Side-chain swaps in a minibinder against a stress responsive A/B barrel protein

The target was the Stress responsive A/B Barrel Domain protein from unclassified Candidatus Fermentibacteria.

Target sequence: MVRHVVMWKVRESGEPGAGPVNALRVKRALESLNGRIPGLKRLEVSVGRSSQPESSEIVLFSEFESMEALEGYREHPAHTAVLPIVRSVCSERRGVDYETD

Starting binder: SKYVEISVSPGGFDEPDERIRVPEERAEELRRHLEELLEDFERFLERRRRAEEEEEEEEEEEELEELARRLFDAFWDLFRSTLRQAREAMEEEH

Predicted starting complex, target first:
């Protein structure tokens, strides 16, 4: 299997709704991909907070059958359709991809 | 063969600005460390999911926030350290 883990910071600025509300929008959009992406075994999103400096952060945990499935996910129309929401809410992105047994 | 790849996009969501494949001699230990952190994170996700299903999420917010903070910090520190080491290894190739 292949694990794809991504972490984003949530933008501070935002007229009403604040970071936590926007983070939930991203969580729902990303988790809606479950059952729609070939070879996606699971995808879960959690919203956390950092205290130094105080900010909201989002972690995506996902698992794919293979590297080929992960590459297909990156190009899949359902994934592409979610990107505008994530781009509007999130900033700094960090990720790791690794193989598991 | 198994591998670990790290990506960073300081400017936002789009394509990662930089991707670094972790050298094979370090990949096995890093992968094992990531699996340990992610097992803790999976337990956190399970607890959060149950809280959302049963009732509202007010009662254990502080505990979950503390766990999330620990995991985010640990993951970020590991990520930065690995990235720095990989860059140093590449600079020796001048």
């Amino acid at each position: 299997m292949v694990r794809h883990v991504v972490m984003w910071k949530v933008r501070e600025s935002g007229e009403p709704g604040a970071g936590p509300v926007n983070a939930l929008r991203v969580k729902r959009a990303l988790e809606s991909l479950n059952g729609r992406i070939p070879g996606l075994k699971r995808l879960e999103v959690s919203v956390g907070r950092s205290s130094q400096p105080e900010s909201s952060e989002i972690v995506l945990f996902s698992e794919f059958e293979s590297m080929e499935a992960l590459e297909g996910y990156r190009e899949h129309p359902a994934h592409t359709a979610v990107l505008p929401i994530v781009r509007s809410v999130c900033s700094e992105r960090r990720g790791v991809d690794y193989e598991t047994d | 063969s198994k591998y670990v790849e790290i990506s960073v996009s300081p400017g936002g969501f789009d394509e990662p600005d930089e991707r670094i494949r972790v050298p094979e001699e370090r990949a096995e230990e890093l992968r094992r460390h990531l699996e340990e952190l992610l097992e803790d994170f999976e337990r956190f996700l399970e607890r959060r999911r149950r809280a959302e299903e049963e009732e509202e999420e007010e009662e254990e917010e502080e505990e979950l926030e503390e766990l999330a903070r620990r995991l985010f910090d640990a993951f970020w520190d590991l990520f930065r350290s690995t990235l720095r080491q990989a860059r140093e290894a590449m600079e020796e190739e001048h």

All structures and outcomes here came from computation, and no affinity was measured.

Candidate 1. The binder changed from E to F at position 5, a strand residue whose backbone paired with the like-charged target D97. Predicted affinity held level, and the starting design remained the running best. F5 kept the pairing and touched target M67, but binder Y3 lost its packing against target M67 and E99, perhaps cancelling any gain.

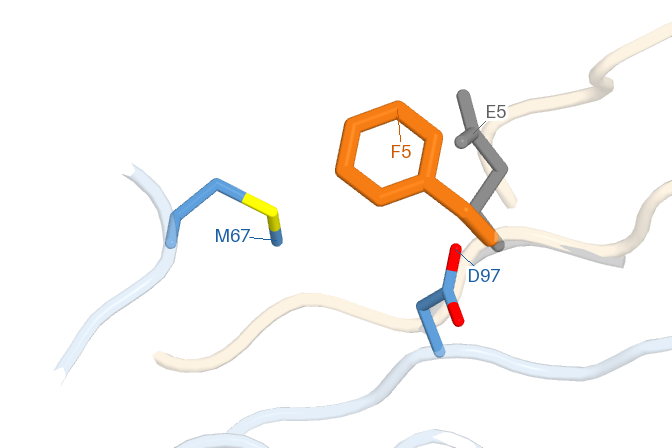
E to F at position 5 near target M67 and D97, with the old side chain gray, the new one orange and target residues blue. Each close-up shows one of several predicted models, with close polar atoms joined by dashes; the text counts only contacts that most of the models share.

Candidate 2. The swaps were P to I at position 10, which grazed target E92, and R to T at position 19, near the like-charged target R74. Predicted affinity fell sharply, and the binder could not be placed reliably. Losing proline's rigidity may have disturbed its loop, though neither swap was tested alone.

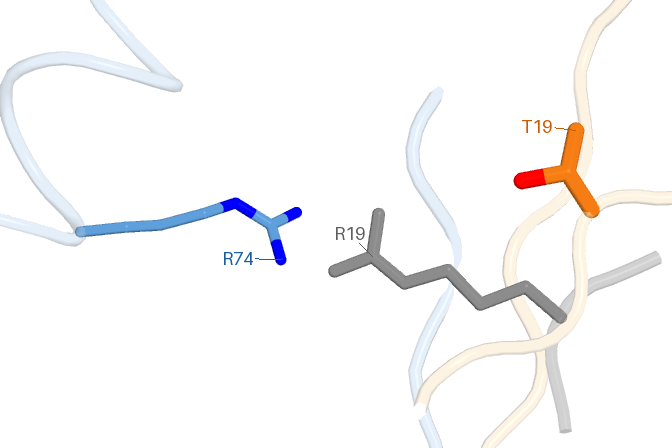
R to T at position 19, with target R74.

Candidate 3. This combined K to R at position 2, V to H at position 4 and L to I at position 38. Binder K2 had contacted target E99 and D101, while V4 met target Y98 and L38 met target V5, F61 and Y98. Predicted affinity decreased. No trustworthy model of the complex emerged, but a polar histidine may have suited the packing at position 4 poorly.

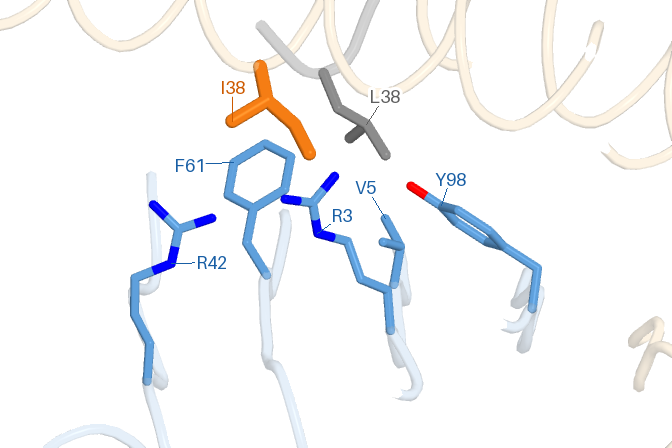
L to I at position 38, with target V5, F61 and Y98.

Candidate 4. E to K at position 35 came with L to Q at position 45 and F to D at position 75. The glutamate had brushed target R3, Y98 and T100, the leucine lay against target E44, and the phenylalanine covered target V5 and M7. The set was predicted to be severely damaging. The binding geometry became uncertain, plausibly because aspartate brought a charge to a hydrophobic patch.

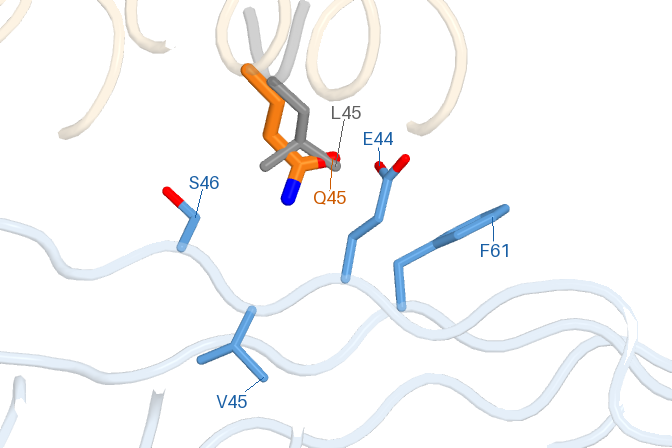
L to Q at position 45, with target E44, S46 and F61.

Candidate 5. The swap was F to W at position 13, a loop residue nestled against target W8, L83, V86 and R87. It was predicted to be tolerated, but was not kept. The larger ring met target R87, C90 and S91, apparently trading one patch for a comparable one.

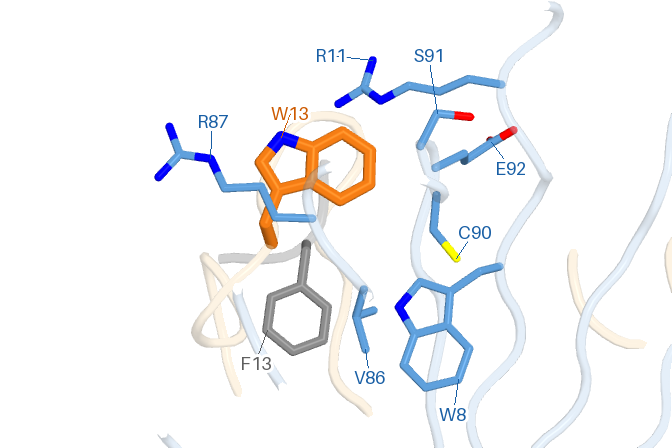
F to W at position 13, with target W8, R87, C90 and S91.

Candidate 6. L to V at position 38, which touched target V5, F61 and Y98, accompanied E to R at position 62, which had no stable target contact. Predicted affinity rose, making this the running best. Binder V38 rested on target R3 and F61, while binder R62 still had no partner. A better fit or the charge reversal could have helped; the contacts did not settle which.

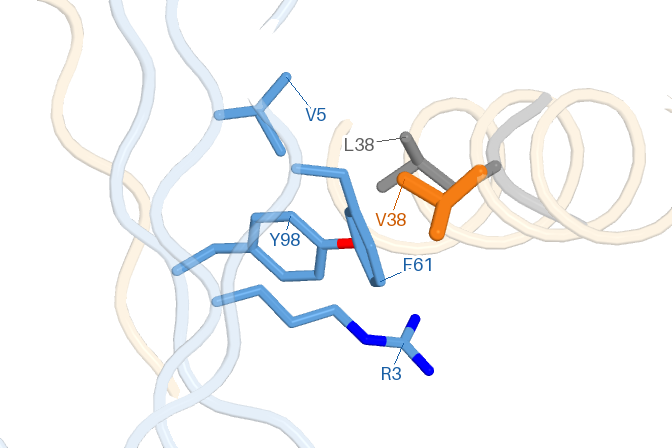
L to V at position 38, with target R3, V5, F61 and Y98.

Candidate 7. The swaps were V to I at position 4, S to G at position 9 and A to V at position 68. The old residues respectively touched target Y98, paired with target R93 and skimmed target R49. Predicted affinity fell steeply. The first two contacts persisted and binder V68 reached target G48, but binder R48 and F72 lost contacts with target S46. Branched valine may have crowded that region, though its effect was not isolated.

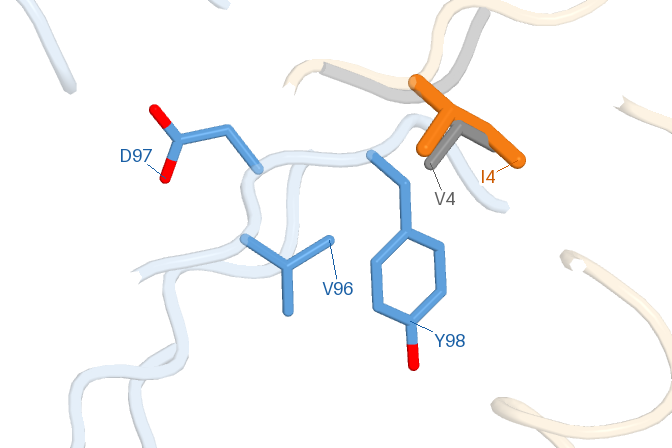
V to I at position 4, with target V96, D97 and Y98.

Candidate 8. F to M at position 72 replaced a ring lying across target S46 through R49, E57 and V59. Predicted affinity barely moved, so phenylalanine stayed. Methionine reached target M7, S46, R49 and V59, suggesting that a flexible hydrophobic chain could also fill this site.

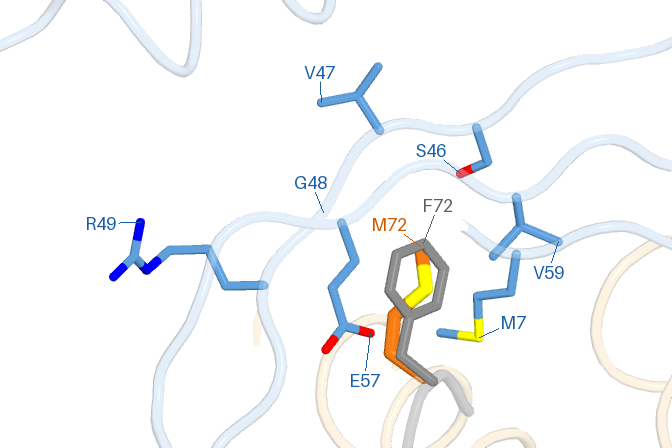
F to M at position 72, with target M7, S46, R49 and V59.

Candidate 9. This joined F to H at position 13, A to Q at position 68 and R to N at position 80. The phenylalanine had contacted target W8, V86 and R87, while the alanine and arginine only grazed target R49 and Q52, respectively. Predicted affinity increased, and all three entered the running best. Binder H13 hydrogen-bonded to target R87, and binder Q68 to target S46 and the V47 backbone, while binder R48 lost its bond to target S46. Glutamine's reach probably suited this polar edge, though the credit could not be divided.

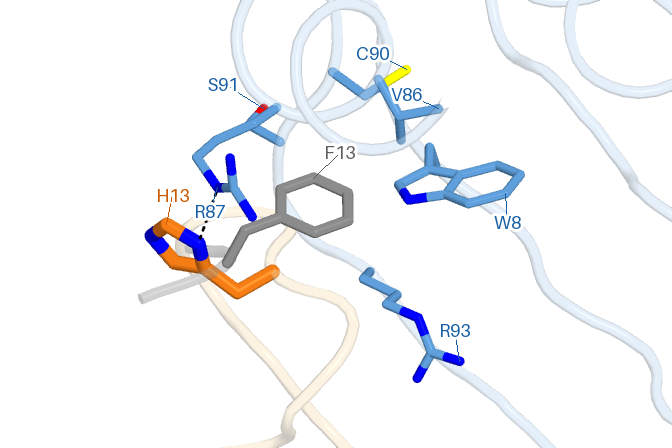
F to H at position 13, with target W8, V86 and R87.

Candidate 10. The swaps were Y to S at position 3, which touched target M67 and paired with target E99, and H to G at position 13, which bonded to target R87. With predicted affinity essentially unchanged, neither was kept. Serine retained a backbone hydrogen bond to target E99, and glycine hardly reached target R87, so neither ring appeared essential.

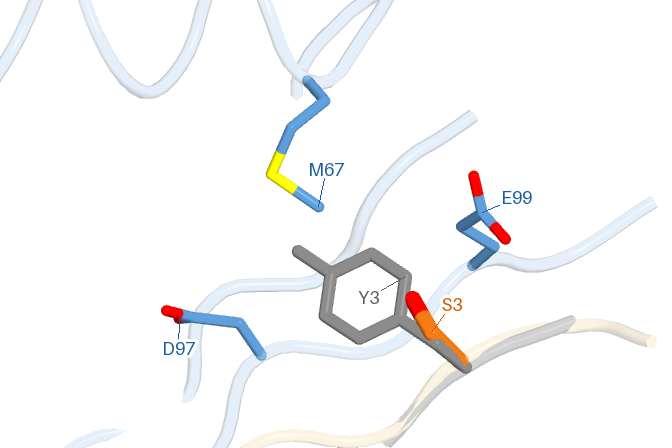
Y to S at position 3, with target M67, D97 and E99.

Candidate 11. I to E at position 6 came with R to Q at position 69 and F to Y at position 72. The isoleucine had met target V96, the arginine target S50 and S51, and the phenylalanine target S46 through G48, E57 and V59. A large decrease in predicted affinity followed. Binder E6 and Q69 made only glancing contacts, while Y72 hydrogen-bonded to target S46 and V47. Lost packing or the cost of burying a hydroxyl may have outweighed those bonds.

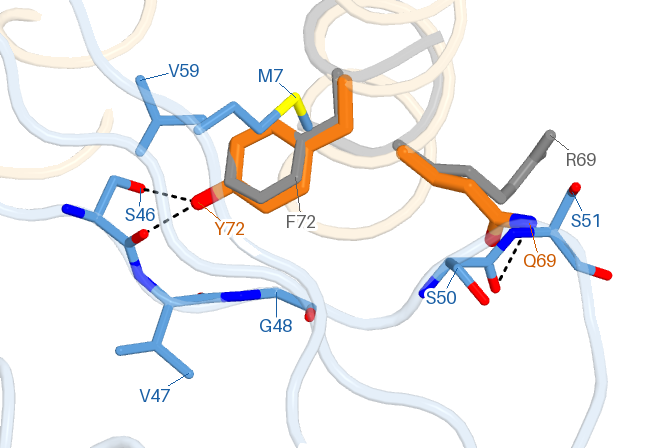
F to Y at position 72 and R to Q at position 69, with target S46, V47, S50 and S51.

Candidate 12. The swaps were R to E at position 48, by then only brushing target V47, and M to L at position 90, which lacked a lasting target contact. The pair was predicted to be advantageous and joined the running best. Binder E48 hydrogen-bonded to target S46 and formed a salt bridge with target R49, which binder E61 and L64 also engaged. Since binder L90 stayed off the interface, charge complementarity seemed the likelier cause.

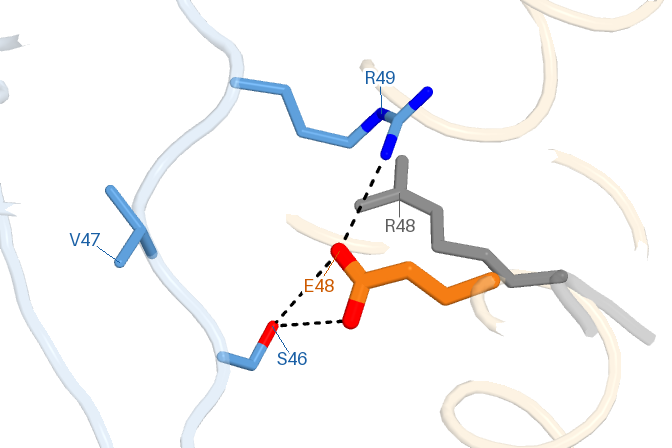
R to E at position 48, with target S46, V47 and R49.

Candidate 13. S to D at position 9, paired with target R93, accompanied F to Y at position 72, set against target M7, S46, V47, E57 and V59. Predicted affinity fell. Aspartate kept the pairing and tyrosine bonded to target S46, but binder S7 and P10 lost hydrogen bonds to the target backbone at G95 and E92. Either a disturbed strand or the added hydroxyl could have been responsible.

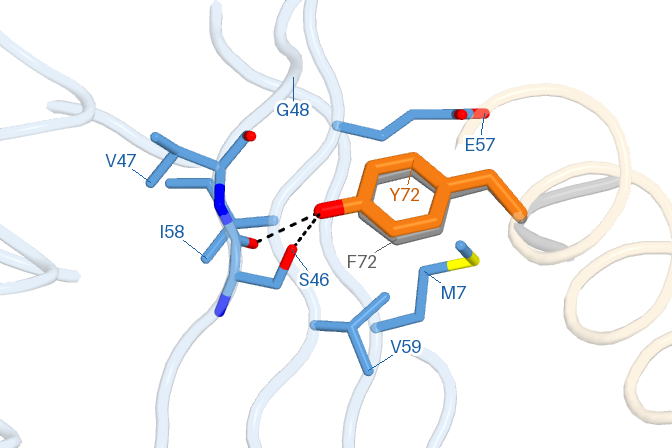
F to Y at position 72, with target M7, S46, E57 and V59.

Candidate 14. S to G at position 9 was tried alone, where serine both paired with and leaned on target R93. Predicted affinity rose, and the running best took the glycine. The backbone pairing survived, while binder P10 lost its bond to target E92. The contacts did not explain the gain, though glycine may have eased the turn out of the strand.

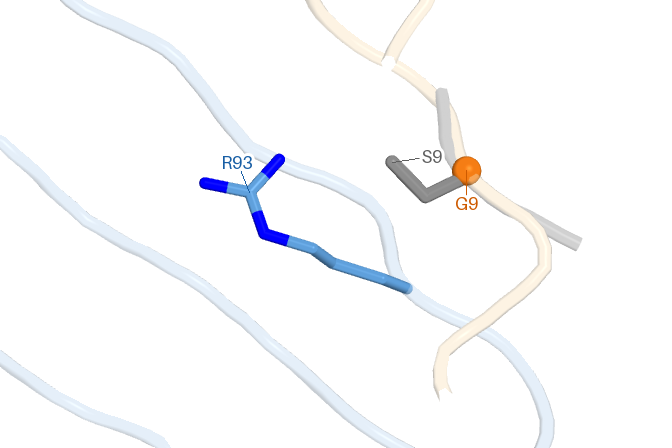
S to G at position 9, with target R93.

Candidate 15. The swaps were P to A at position 10, lightly touching target S91, and L to R at position 34, resting on target V96 and Y98. They were predicted to be tolerated, leaving the running best unchanged. Alanine made no consistent contact, and arginine kept only target Y98, its long hydrocarbon stem perhaps standing in for leucine.

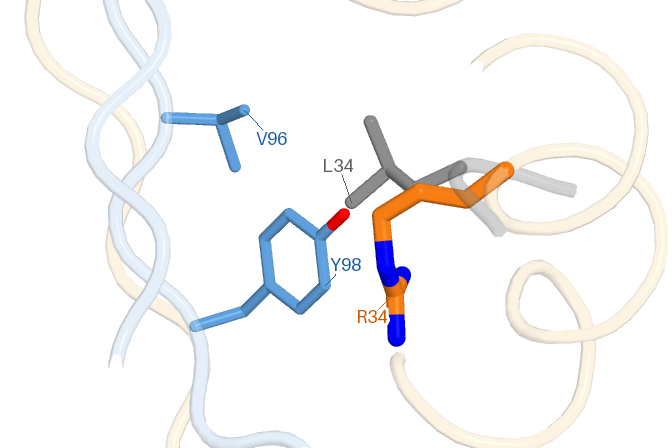
L to R at position 34, with target V96 and Y98.

Candidate 16. V to I at position 4, against target Y98, came with I to L at position 6, which skimmed target G95 and V96. Predicted affinity decreased. Binder I4 still met target Y98 and binder L6 settled on target V96, but binder S7 lost a hydrogen bond to the target G95 backbone. The reshaped side chains may have nudged the strand out of place.

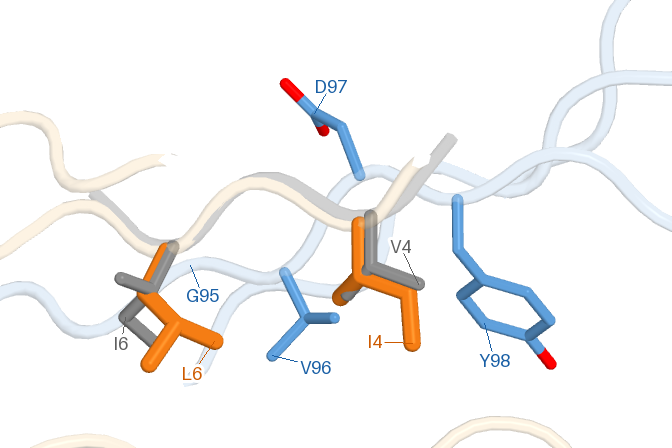
V to I at position 4 and I to L at position 6, with target G95 through Y98.

Candidate 17. This paired F to W at position 44, which grazed target S46 and R49, with F to L at position 79, which covered target V5, M7, R94 and V96. The combination was predicted to be damaging. Tryptophan pressed on target S46, whose bond to binder E48 disappeared, and leucine no longer reached target V5 or M7. Crowding at one site and underfilling at the other were both plausible causes.

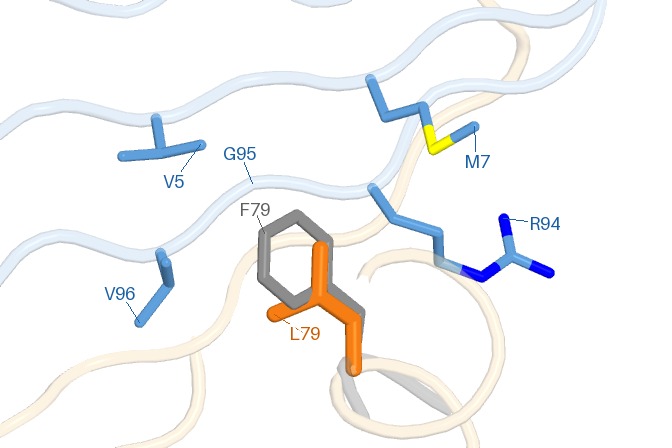
F to L at position 79, with target V5, M7, R94 and V96.

The best design overall was candidate 14, with predicted affinity far above the start and a confidently modelled interface. It carried the new residues G9, H13, V38, E48, R62, Q68, N80 and L90.

Final binder: SKYVEISVGPGGHDEPDERIRVPEERAEELRRHLEELVEDFERFLERERRAEEEEEEEEEERELEELQRRLFDAFWDLFNSTLRQAREALEEEH

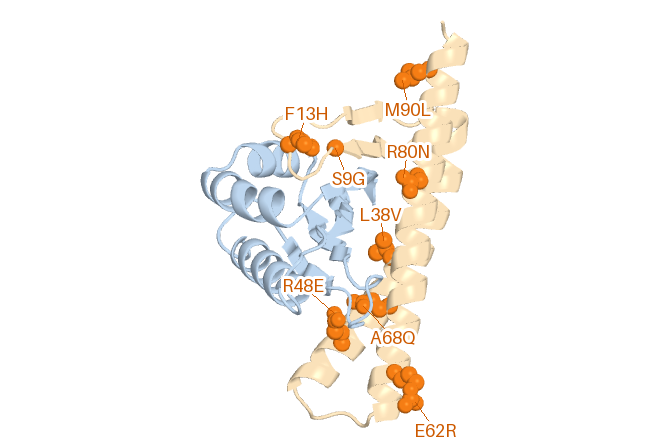
The final complex, with the target pale blue, the binder pale orange and side chains that differ from the start as orange spheres.

The predictions favored a binder whose backbone at positions 3, 5, 7 and 9 paired with the target strand from E99 back to R93. Glycine did best at position 9, the only gain traced to a single swap. Every candidate replacing binder V4 or I6 lost predicted affinity, although always with other swaps present. Positions 3, 5, 13 and 34 appeared more permissive.

On the helices, the predictions favored hydrophobic cover for target V5, M7, V59 and F61, supplied by binder V38, F41, F72, W76 and F79, with methionine tolerated at position 72. Around that core they favored polar partners: binder E48 and Q68 for target S46 and R49, and acidic binder D14, D17 and E42 for other target arginines. The choices to avoid, inferred from combined swaps, were a charge at position 6 or 75, tyrosine at 72, extra bulk at 44 and a smaller side chain at 79.